The target was an Lrp/AsnC family transcriptional regulator from a Bacillota bacterium.

Target sequence: MNGYVLDEFDREIIRLLQQDGRMPFLTIANQLGLAEGTVRRRVAKLRSEGLLKIVGIADPFKVGLQTVAIVGLKVERGKIEAIAKEVSSLKEVRYAALSTGNYDLVVEVVVSSNDELLTFLVDKLSEIPGISNTGTSVVLKVAKEDLAWDV

Starting minibinder sequence: SELKRRFAKRLSSAVREAEENGEDLAEAVMEALESMNEEVRRNPSPKGERVVRFVESLAESFRKQGEAQQ

This is the structural model for those sequences.
């Protein structure tokens, strides 16, 4: 595993780009007292090393994906990796994580309606062998969704 | 898999109709499930049990959703 170490300029670049992923490199350079070429090279390095990903983020509620559920899955030992891979391949799944606690996997499902959520659970998740228990929580309201980190 | 598709269609139709009519979602889901419980009980399988667990968990979530929106 690469041991890339962030310096303070890298951290400031990340902070600025978390606020505005389209911030011009010249603007970043002026704020940090760097040459624009230096910022460009640092950003390229951050991206190639996987420390930074720049993407557009749509609000699912505003684009018609109005039903969000958090699904906990308890799985048979020895099947966690296979189940996580299969779940992660489903287009309705926005987030899937292996976790400690009462569930082995936590899965975020985004669909257009309650009936589509039901169809997804019954037609797709229930078909996966090795799931021994489940808990579904329909999201009532998103209070905070922030992908920015305090670096 | 055809049985599960028919089951999913019945359940999703029940949810859609209940929403359109302002009816209790949790009750609609559980009533639709009752019509299929006899086959699940007569022919237990890991797949059938997973379906029941997913549907019951969702029904409870719908009940809590209705309470929060009062």
């Amino acid at each position: 595993m690469n041991g890339y170490v962030l310096d303070e300029f890298d951290r400031e670049i990340i902070r600025l780009l978390q606020q505005d992923g389209r911030m011009p490199f010249l603007t970043i350079a002026n704020q940090l007292g760097l040459a624009e070429g230096t910022v460009r090279r640092r950003v390229a390095k951050l991206r190639s090393e996987g420390l930074l990903k720049i993407v557009g983020i749509a609000d699912p509620f505003k684009v018609g994906l109005q039903t969000v559920a958090i699904v906990g899955l308890k799985v048979e030992r020895g099947k966690i990796e296979a189940i996580a891979k299969e779940v992660s391949s489903l287009k309705e799944v926005r987030y899937a994580a292996l976790s400690t606690g009462n569930y082995d996997l936590v899965v975020e499902v985004v669909v257009s309606s309650n009936d589509e959520l039901l169809t997804f659970l019954v037609d797709k998740l229930s078909e996966i062998p090795g799931i021994s228990n489940t808990g579904t929580s329909v999201v009532l309201k998103v209070a905070k969704e922030d992908l920015a980190w305090d670096v | 898999s055809e049985l599960k598709r028919r089951f999913a269609k019945r359940l999703s139709s029940a949810v859609r109709e209940a929403e359109e009519n302002g009816e209790d979602l949790a009750e609609a889901v559980m009533e639709a499930l009752e019509s299929m419980n006899e086959e699940v009980r007569r022919n237990p399988s890991p797949k059938g049990e997973r379906v029941v667990r997913f549907v019951e968990s969702l029904a409870e979530s719908f009940r809590k959703q209705g309470e929060a929106q009062q």

All structures and binding outcomes described here were computed, and none was measured.

## Mutant 1: position 53

The first edit was R to E at position 53, in the binder's third helix, where arginine hydrogen-bonded to the backbone of target S132. The prediction placed this mutant level with the starting design, which remained the current lead. Glutamate only grazed target N133 and T134, suggesting that the original bond was dispensable.

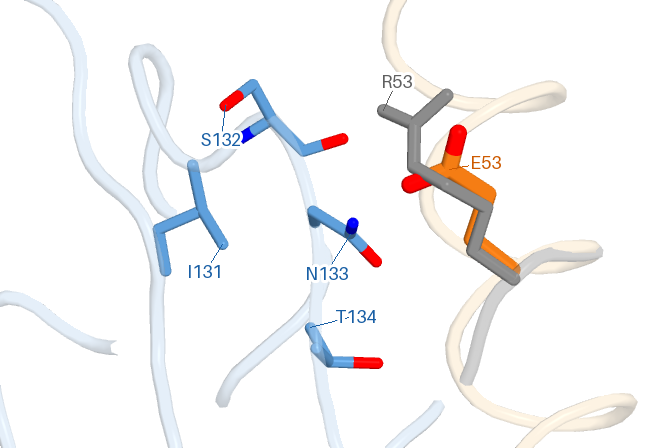
R to E at position 53 near target S132, N133 and T134, with the old side chain gray, the new one orange and target residues blue. Each close-up shows one of several predicted models, with close polar atoms joined by dashes; the text counts only contacts that most of the models share.

## Mutant 2: position 11

In the first helix, L to W at position 11 replaced a leucine resting against target L118. The sequence was predicted to bind about as tightly as the current lead and was not kept. Tryptophan reached both L118 and V122, so this hydrophobic patch apparently accommodated extra bulk without rewarding it.

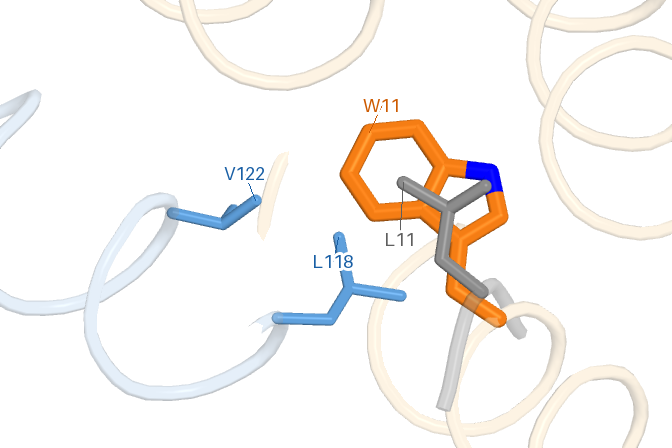
L to W at position 11 beside target L118 and V122.

## Mutant 3: position 65

The edit Q to I at position 65 altered a third-helix residue lying against target L140. Binding was expected to weaken, and the current lead stood. No reliable bound arrangement emerged, leaving it unclear why a hydrophobic side chain fared poorly beside a leucine.

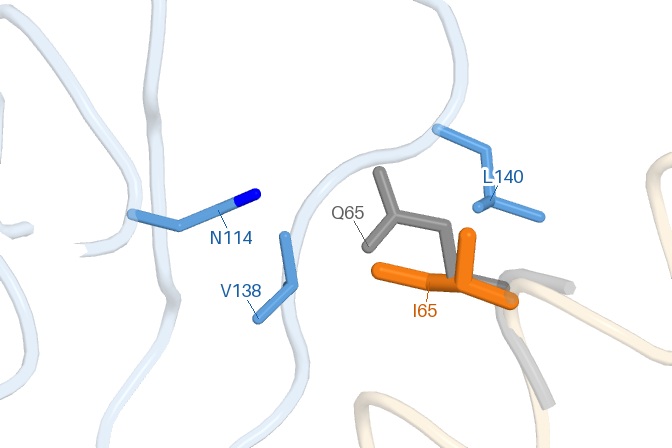
Q to I at position 65 with target N114, V138 and L140.

## Mutant 4: positions 8, 12, 50 and 54

This mutant combined A to S at position 8, S to K at position 12, R to T at position 50 and F to R at position 54. Binder A8 had touched target V122, S12 had skimmed D115, L118 and T119, and R50 had bonded to the backbone of S126 and I128. Binder F54 had nestled among target L73, L121, L125, S126, I131 and T134.

The mutant probably bound less strongly, according to the prediction, and was discarded. It could not be placed confidently on the target. A charge in the largely nonpolar site of F54 was a plausible cause, but no edit was isolated.

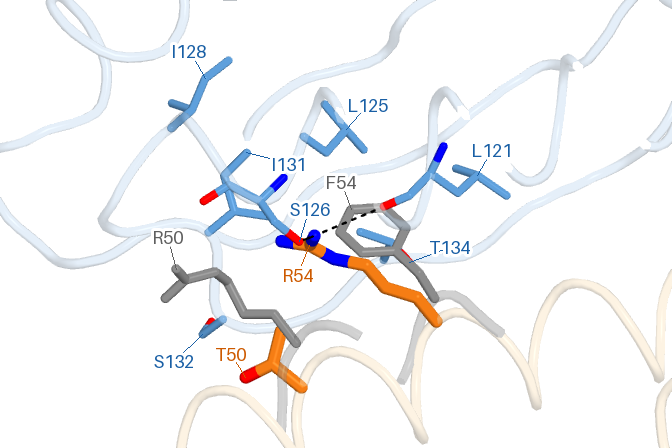
F to R at position 54 and R to T at position 50 near target L121, S126, I128 and I131.

## Mutant 5: position 16

The edit R to H at position 16 changed a first-helix arginine that formed a salt bridge with target D115. Computed binding was on par with that of the current lead, which was retained. Histidine scarcely reached D115, implying that the bridge contributed little.

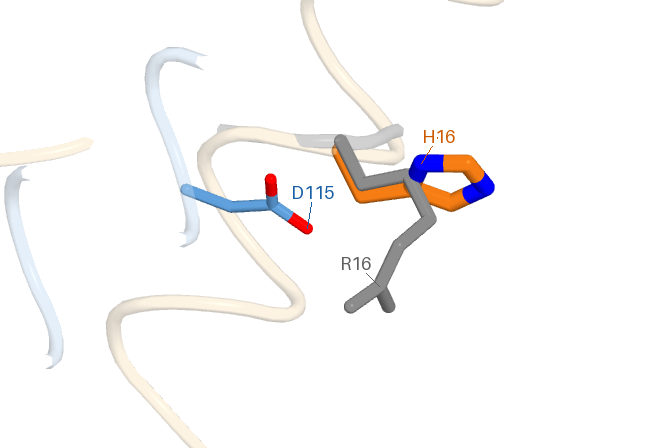
R to H at position 16 beside target D115.

## Mutant 6: position 4

Near the start of the first helix, K to R at position 4 replaced a lysine paired with target E127. The predicted effect was neutral, and the edit was not adopted. Arginine kept the salt bridge and added contact with target V122; either positive side chain seemed adequate.

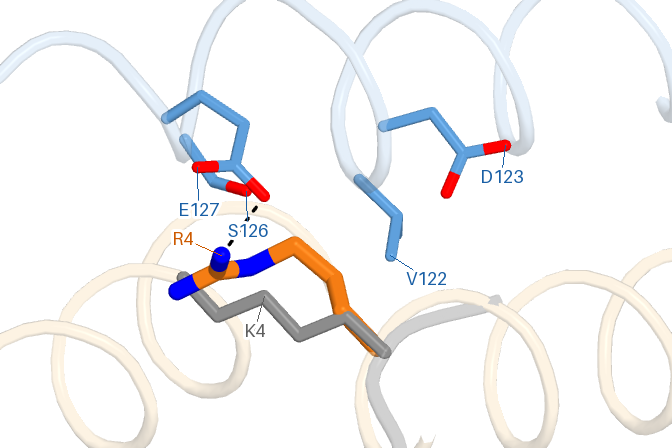
K to R at position 4 near target V122 and E127.

## Mutant 7: position 11

The edit L to E at position 11 exchanged the leucine against target L118 for an acid. The calculation put this mutant below the current lead, and it was dropped. No dependable complex was obtained. Since tryptophan had been tolerated, the likely difficulty was burying a charge against a hydrophobic surface.

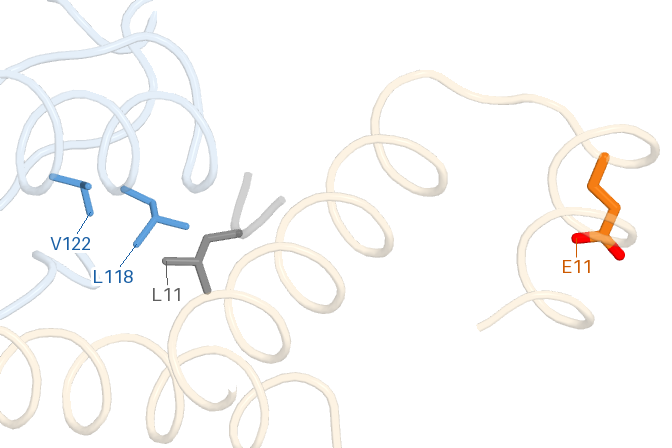
L to E at position 11, laid onto the earlier design's pose, with target L118 and V122.

## Mutant 8: position 61

In the third helix, S to A at position 61 removed a hydroxyl bonded to the backbone of target V138. This sequence was predicted to bind more tightly and became the current lead. Alanine settled against target T136, and binder S57 gained a hydrogen bond to that threonine's side chain. Alanine's preference for helices and a closer fit to the target strand may have outweighed the lost bond.

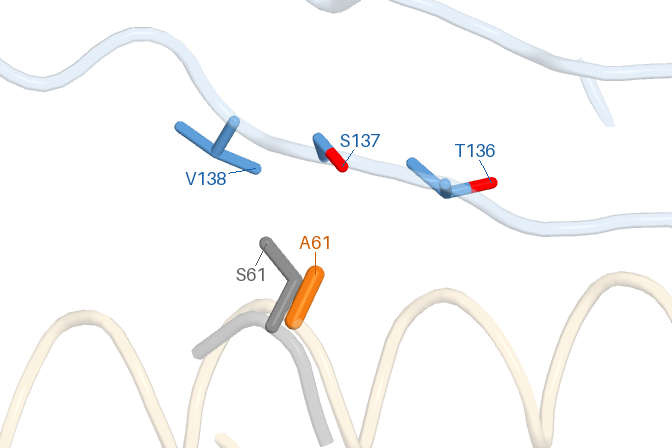
S to A at position 61 beside target T136, S137 and V138.

## Mutant 9: position 50

The edit R to K at position 50 shortened a side chain that bonded to the backbone of target S126 and I128 and touched P129. Binding was expected to be worse, so the edit was set aside. Lysine preserved both backbone bonds, but binder F54 lost contact with target L73 and L121, and binder S57 lost its new bond to T136. The cost may have come from this shift along the helix rather than from lysine's own contacts.

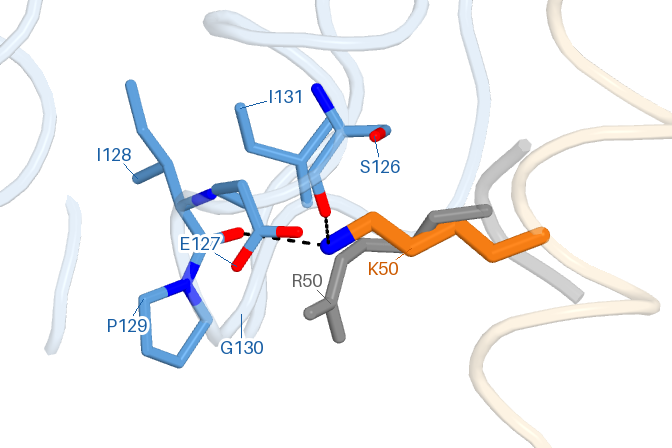
R to K at position 50 beside target residues S126 to I131.

## Mutant 10: positions 12, 50, 54 and 57

The edits were S to A at position 12, R to K at position 50, F to T at position 54 and S to D at position 57. In the current lead, binder S12 bonded to target D115, R50 held the backbone of S126 and I128, F54 occupied the hydrophobic site around L121, and S57 bonded to T136.

The mutant was predicted to bind about as strongly and was not carried forward. Binder A12 lost the bond to D115, and T54 touched only target L121. However, binder K50 added a backbone bond to target I131, while D57 kept the bonds to T136 and met G135. Gains may have offset losses.

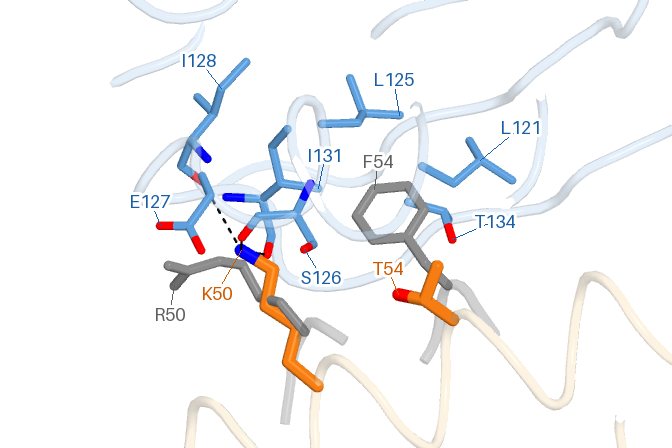
R to K at position 50 and F to T at position 54 near target L121, S126, I128 and I131.

## Mutant 11: positions 29, 50, 54 and 55

This mutant carried V to I at position 29, R to H at position 50, F to I at position 54 and V to F at position 55. Binder V29, in the second helix, had touched target L118, and V55 had grazed V122; R50 and F54 had shared the region around target S126.

Computed binding was far weaker, and the current lead stood. Binder F55 met target L118 and V122, but I29 lost steady contact, I54 touched only S126, and H50 moved toward S132 and N133. Binder K4 also lost packing contacts. The bulkier F55 may have displaced the helices, although it was never tested alone.

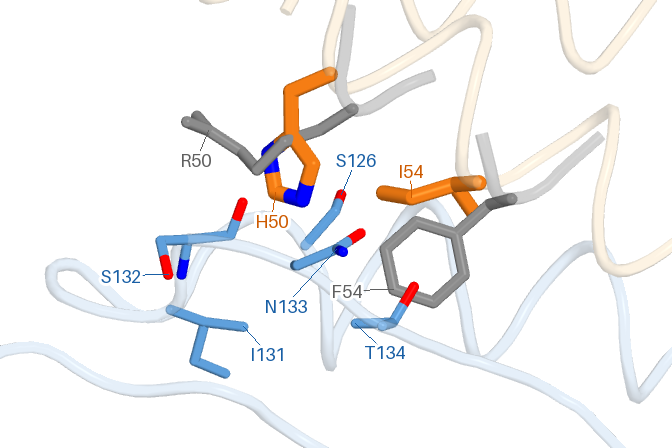
R to H at position 50 and F to I at position 54 near target S126 and I131 to T134, with the old binder laid onto the new pose.

## Mutant 12: position 54

Here F to I at position 54 was made alone, replacing the ring among target L73, L121, L125 and I131. The modelled effect was neutral, and phenylalanine was retained. Isoleucine made fewer contacts but still met target L121, S126 and T134. The ring therefore seemed inessential, and this edit alone could not explain the preceding decline.

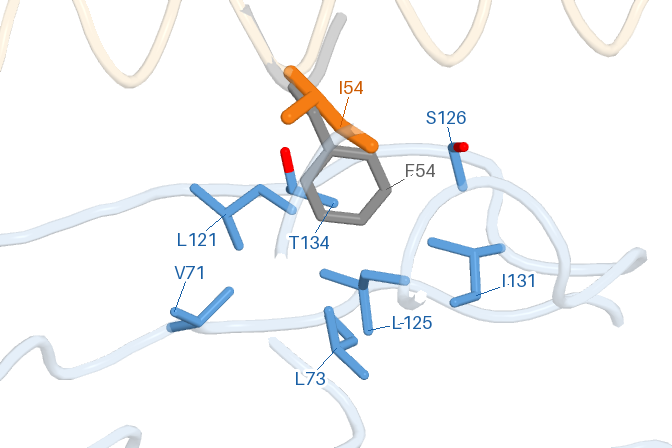
F to I at position 54 among target L73, L121, L125, S126, I131 and T134.

## Mutant 13: position 57

The single edit S to D at position 57 changed a serine that touched target T134 and bonded to the backbone and side chain of T136. The prediction placed it above the current lead, which it replaced. Aspartate kept those bonds, added one to T134 and lay against G135. Its carboxylate probably suited the strand's hydroxyl and backbone donors well enough to offset binder F54 losing target L73 and L121, and R50 losing its bond to I128.

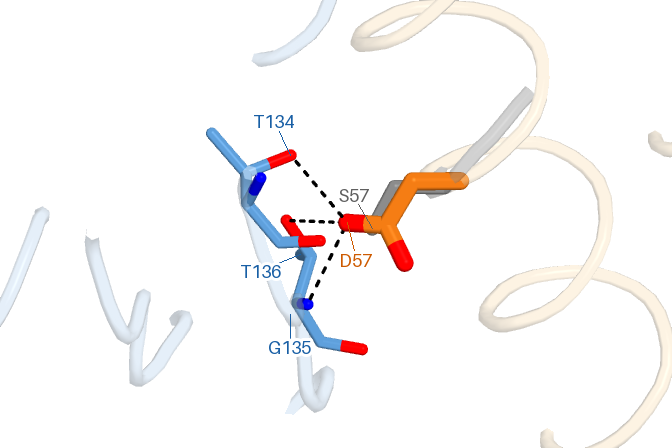
S to D at position 57 against target T134, G135 and T136.

## Mutant 14: positions 4, 35, 50 and 62

The edits were K to R at position 4, S to G at position 35, R to K at position 50 and F to W at position 62. Binder K4 had paired with target E127, S35 had made no lasting target contact, R50 had bonded to the backbone of S126, and F62 had rested against N114 and V138.

The sequence was predicted to bind more tightly and became the current lead with all four edits. Binder R4 bridged target D123 and E127, K50 bonded to the backbone of S126, I128 and I131, and W62 hydrogen-bonded to N114. G35 stayed clear of the target. The added polar contacts plausibly helped, but no edit could be credited individually: in earlier leads, R4 alone had been neutral and K50 alone unfavorable.

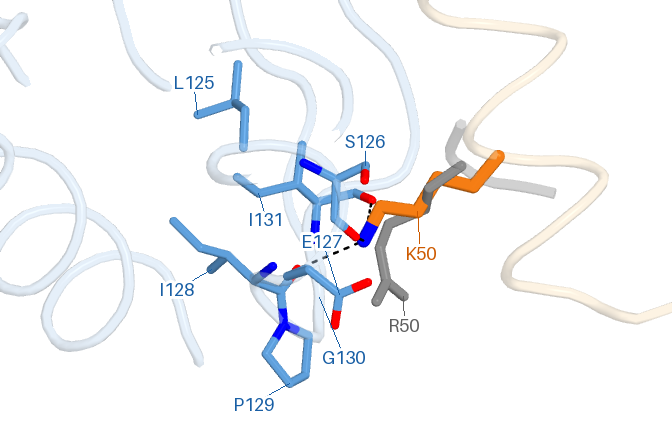
R to K at position 50 beside target residues L125 to I131.

## Mutant 15: position 19

The edit E to N at position 19 shortened a first-helix residue that hydrogen-bonded to target N114 while lying near the like-charged D115. Weaker binding was expected, and glutamate was kept. Asparagine hardly reached N114, and binder Q65 lost contact with target V138. Reaching N114 apparently mattered more than relieving the repulsion.

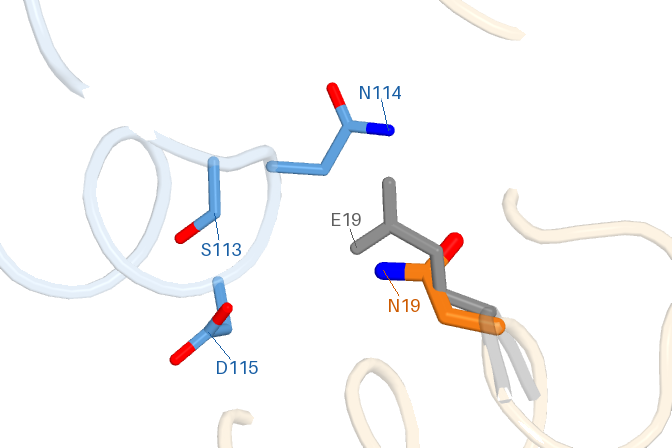
E to N at position 19 near target S113, N114 and D115.

## Mutant 16: position 29

In the second helix, V to I at position 29 enlarged a residue touching target L118. By prediction, the mutant bound about as strongly, and the current lead was unchanged. Isoleucine maintained that contact, so its extra carbon seemed to add little.

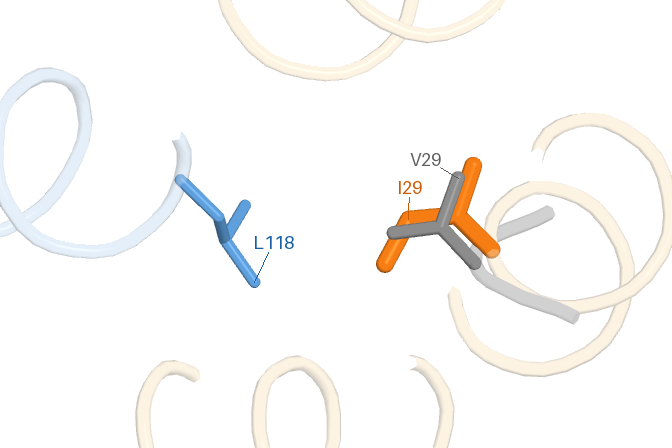
V to I at position 29 beside target L118.

## Mutant 17: positions 19, 51, 53 and 58

This mutant combined E to K at position 19, V to F at position 51, R to S at position 53 and L to I at position 58. Binder E19 had bonded to target N114, V51 had touched V122, R53 had bonded to the backbone of S132, and L58 had lain against L117, L118 and L121.

Modelled binding was far weaker, and the mutant was rejected. Binder K19 traded the N114 bond for a salt bridge with target D115, F51 still met V122, S53 lost steady contact, and I58 lost L118. Binder S12 and V15 also lost contacts with target D115 and N114, respectively. Disruption around N114 and L118 was a likely contributor, though the edits could not be separated.

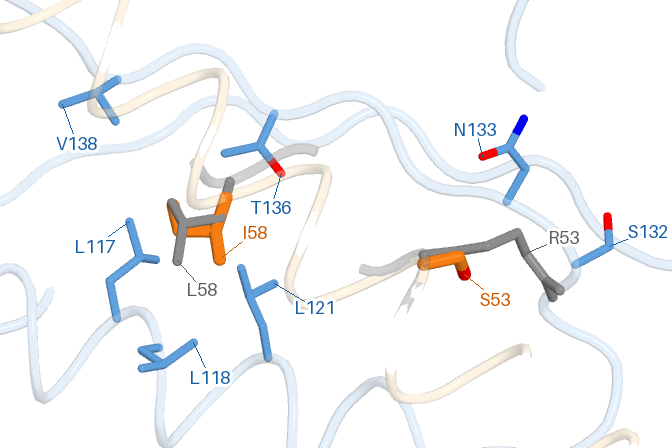
L to I at position 58 and R to S at position 53 near target L117, L118, L121 and S132.

## Mutant 18: position 16

The edit R to H at position 16 was repeated in the current lead, where arginine still formed a salt bridge with target D115. The computed effect was neutral, and arginine stayed. Histidine rested against D115 without the bridge, again suggesting that this charge pair was optional.

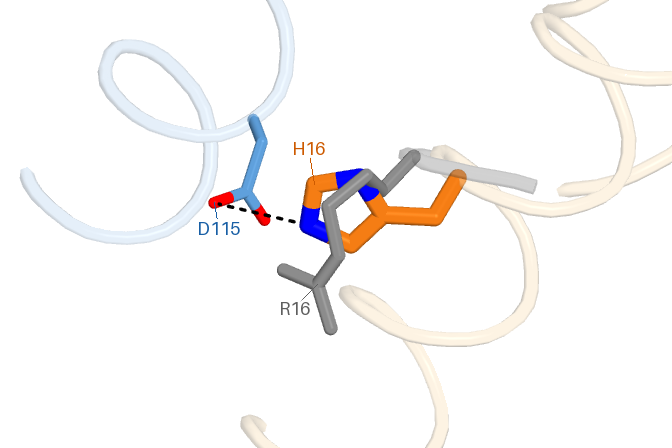
R to H at position 16 against target D115.

## Mutant 19: positions 11, 25, 57 and 68

The edits were L to K at position 11, L to V at position 25, D to G at position 57 and A to S at position 68. Binder L11 had touched target L118, L25 had met N114, D57 had bonded to T134 and T136, and A68 had brushed L140.

The prediction placed this mutant far below the current lead, and it was discarded. No trustworthy bound structure resulted. A charge at position 11 and loss of the D57 carboxylate were both plausible causes, given mutants 7 and 13, but their shares remained unknown.

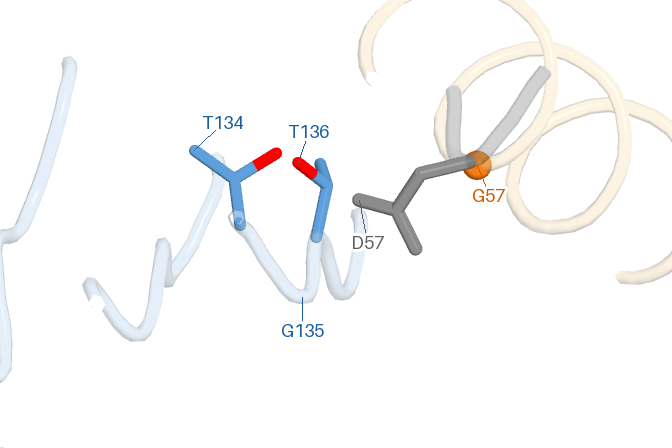
D to G at position 57 beside target T134, G135 and T136.

## The final design and the target's preferences

Mutant 14 was the best design overall, with a confidently modelled interface and far better predicted binding than the start. It carried R4, G35, K50, D57, A61 and W62 as its changes.

Final sequence: SELRRRFAKRLSSAVREAEENGEDLAEAVMEALEGMNEEVRRNPSPKGEKVVRFVEDLAEAWRKQGEAQQ

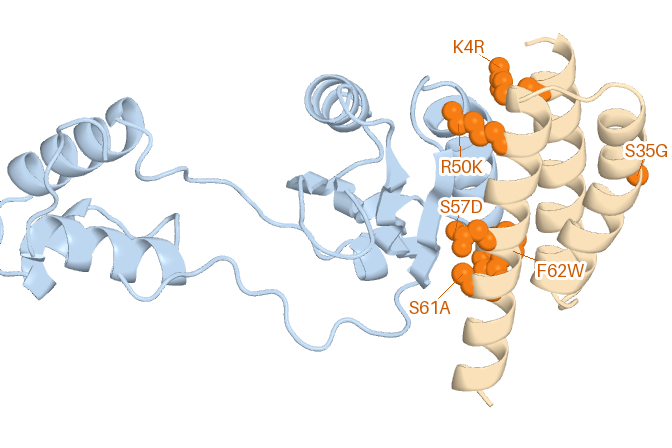
The final complex, with the target pale blue, the binder pale orange and side chains differing from the start shown as orange spheres.

The predictions favored a binder that covered the hydrophobic face of the target helix bearing L118 and V122 while hydrogen-bonding to the neighboring strand. Binder position 11 called for a nonpolar side chain, and L58 and V51 covered the same face. Position 54 accepted phenylalanine or isoleucine. The clearest individual gains came from aspartate at position 57, facing target T134 and T136, and alanine at position 61, against T136.

At the edges, the models favored glutamate at binder position 19 to reach target N114, and glutamine at position 65. Positive residues at positions 4 and 50 served target E127 and the backbone near S126, respectively, although the choice between arginine and lysine at 50 depended on context. Tryptophan at 62 was supported only in combination, and the arginines at 16 and 53 appeared replaceable. The predictions argued against charge at position 11, shortening E19 and isoleucine at 65, and less conclusively against charge at 54, glycine at 57 and bulky rings at 51 or 55.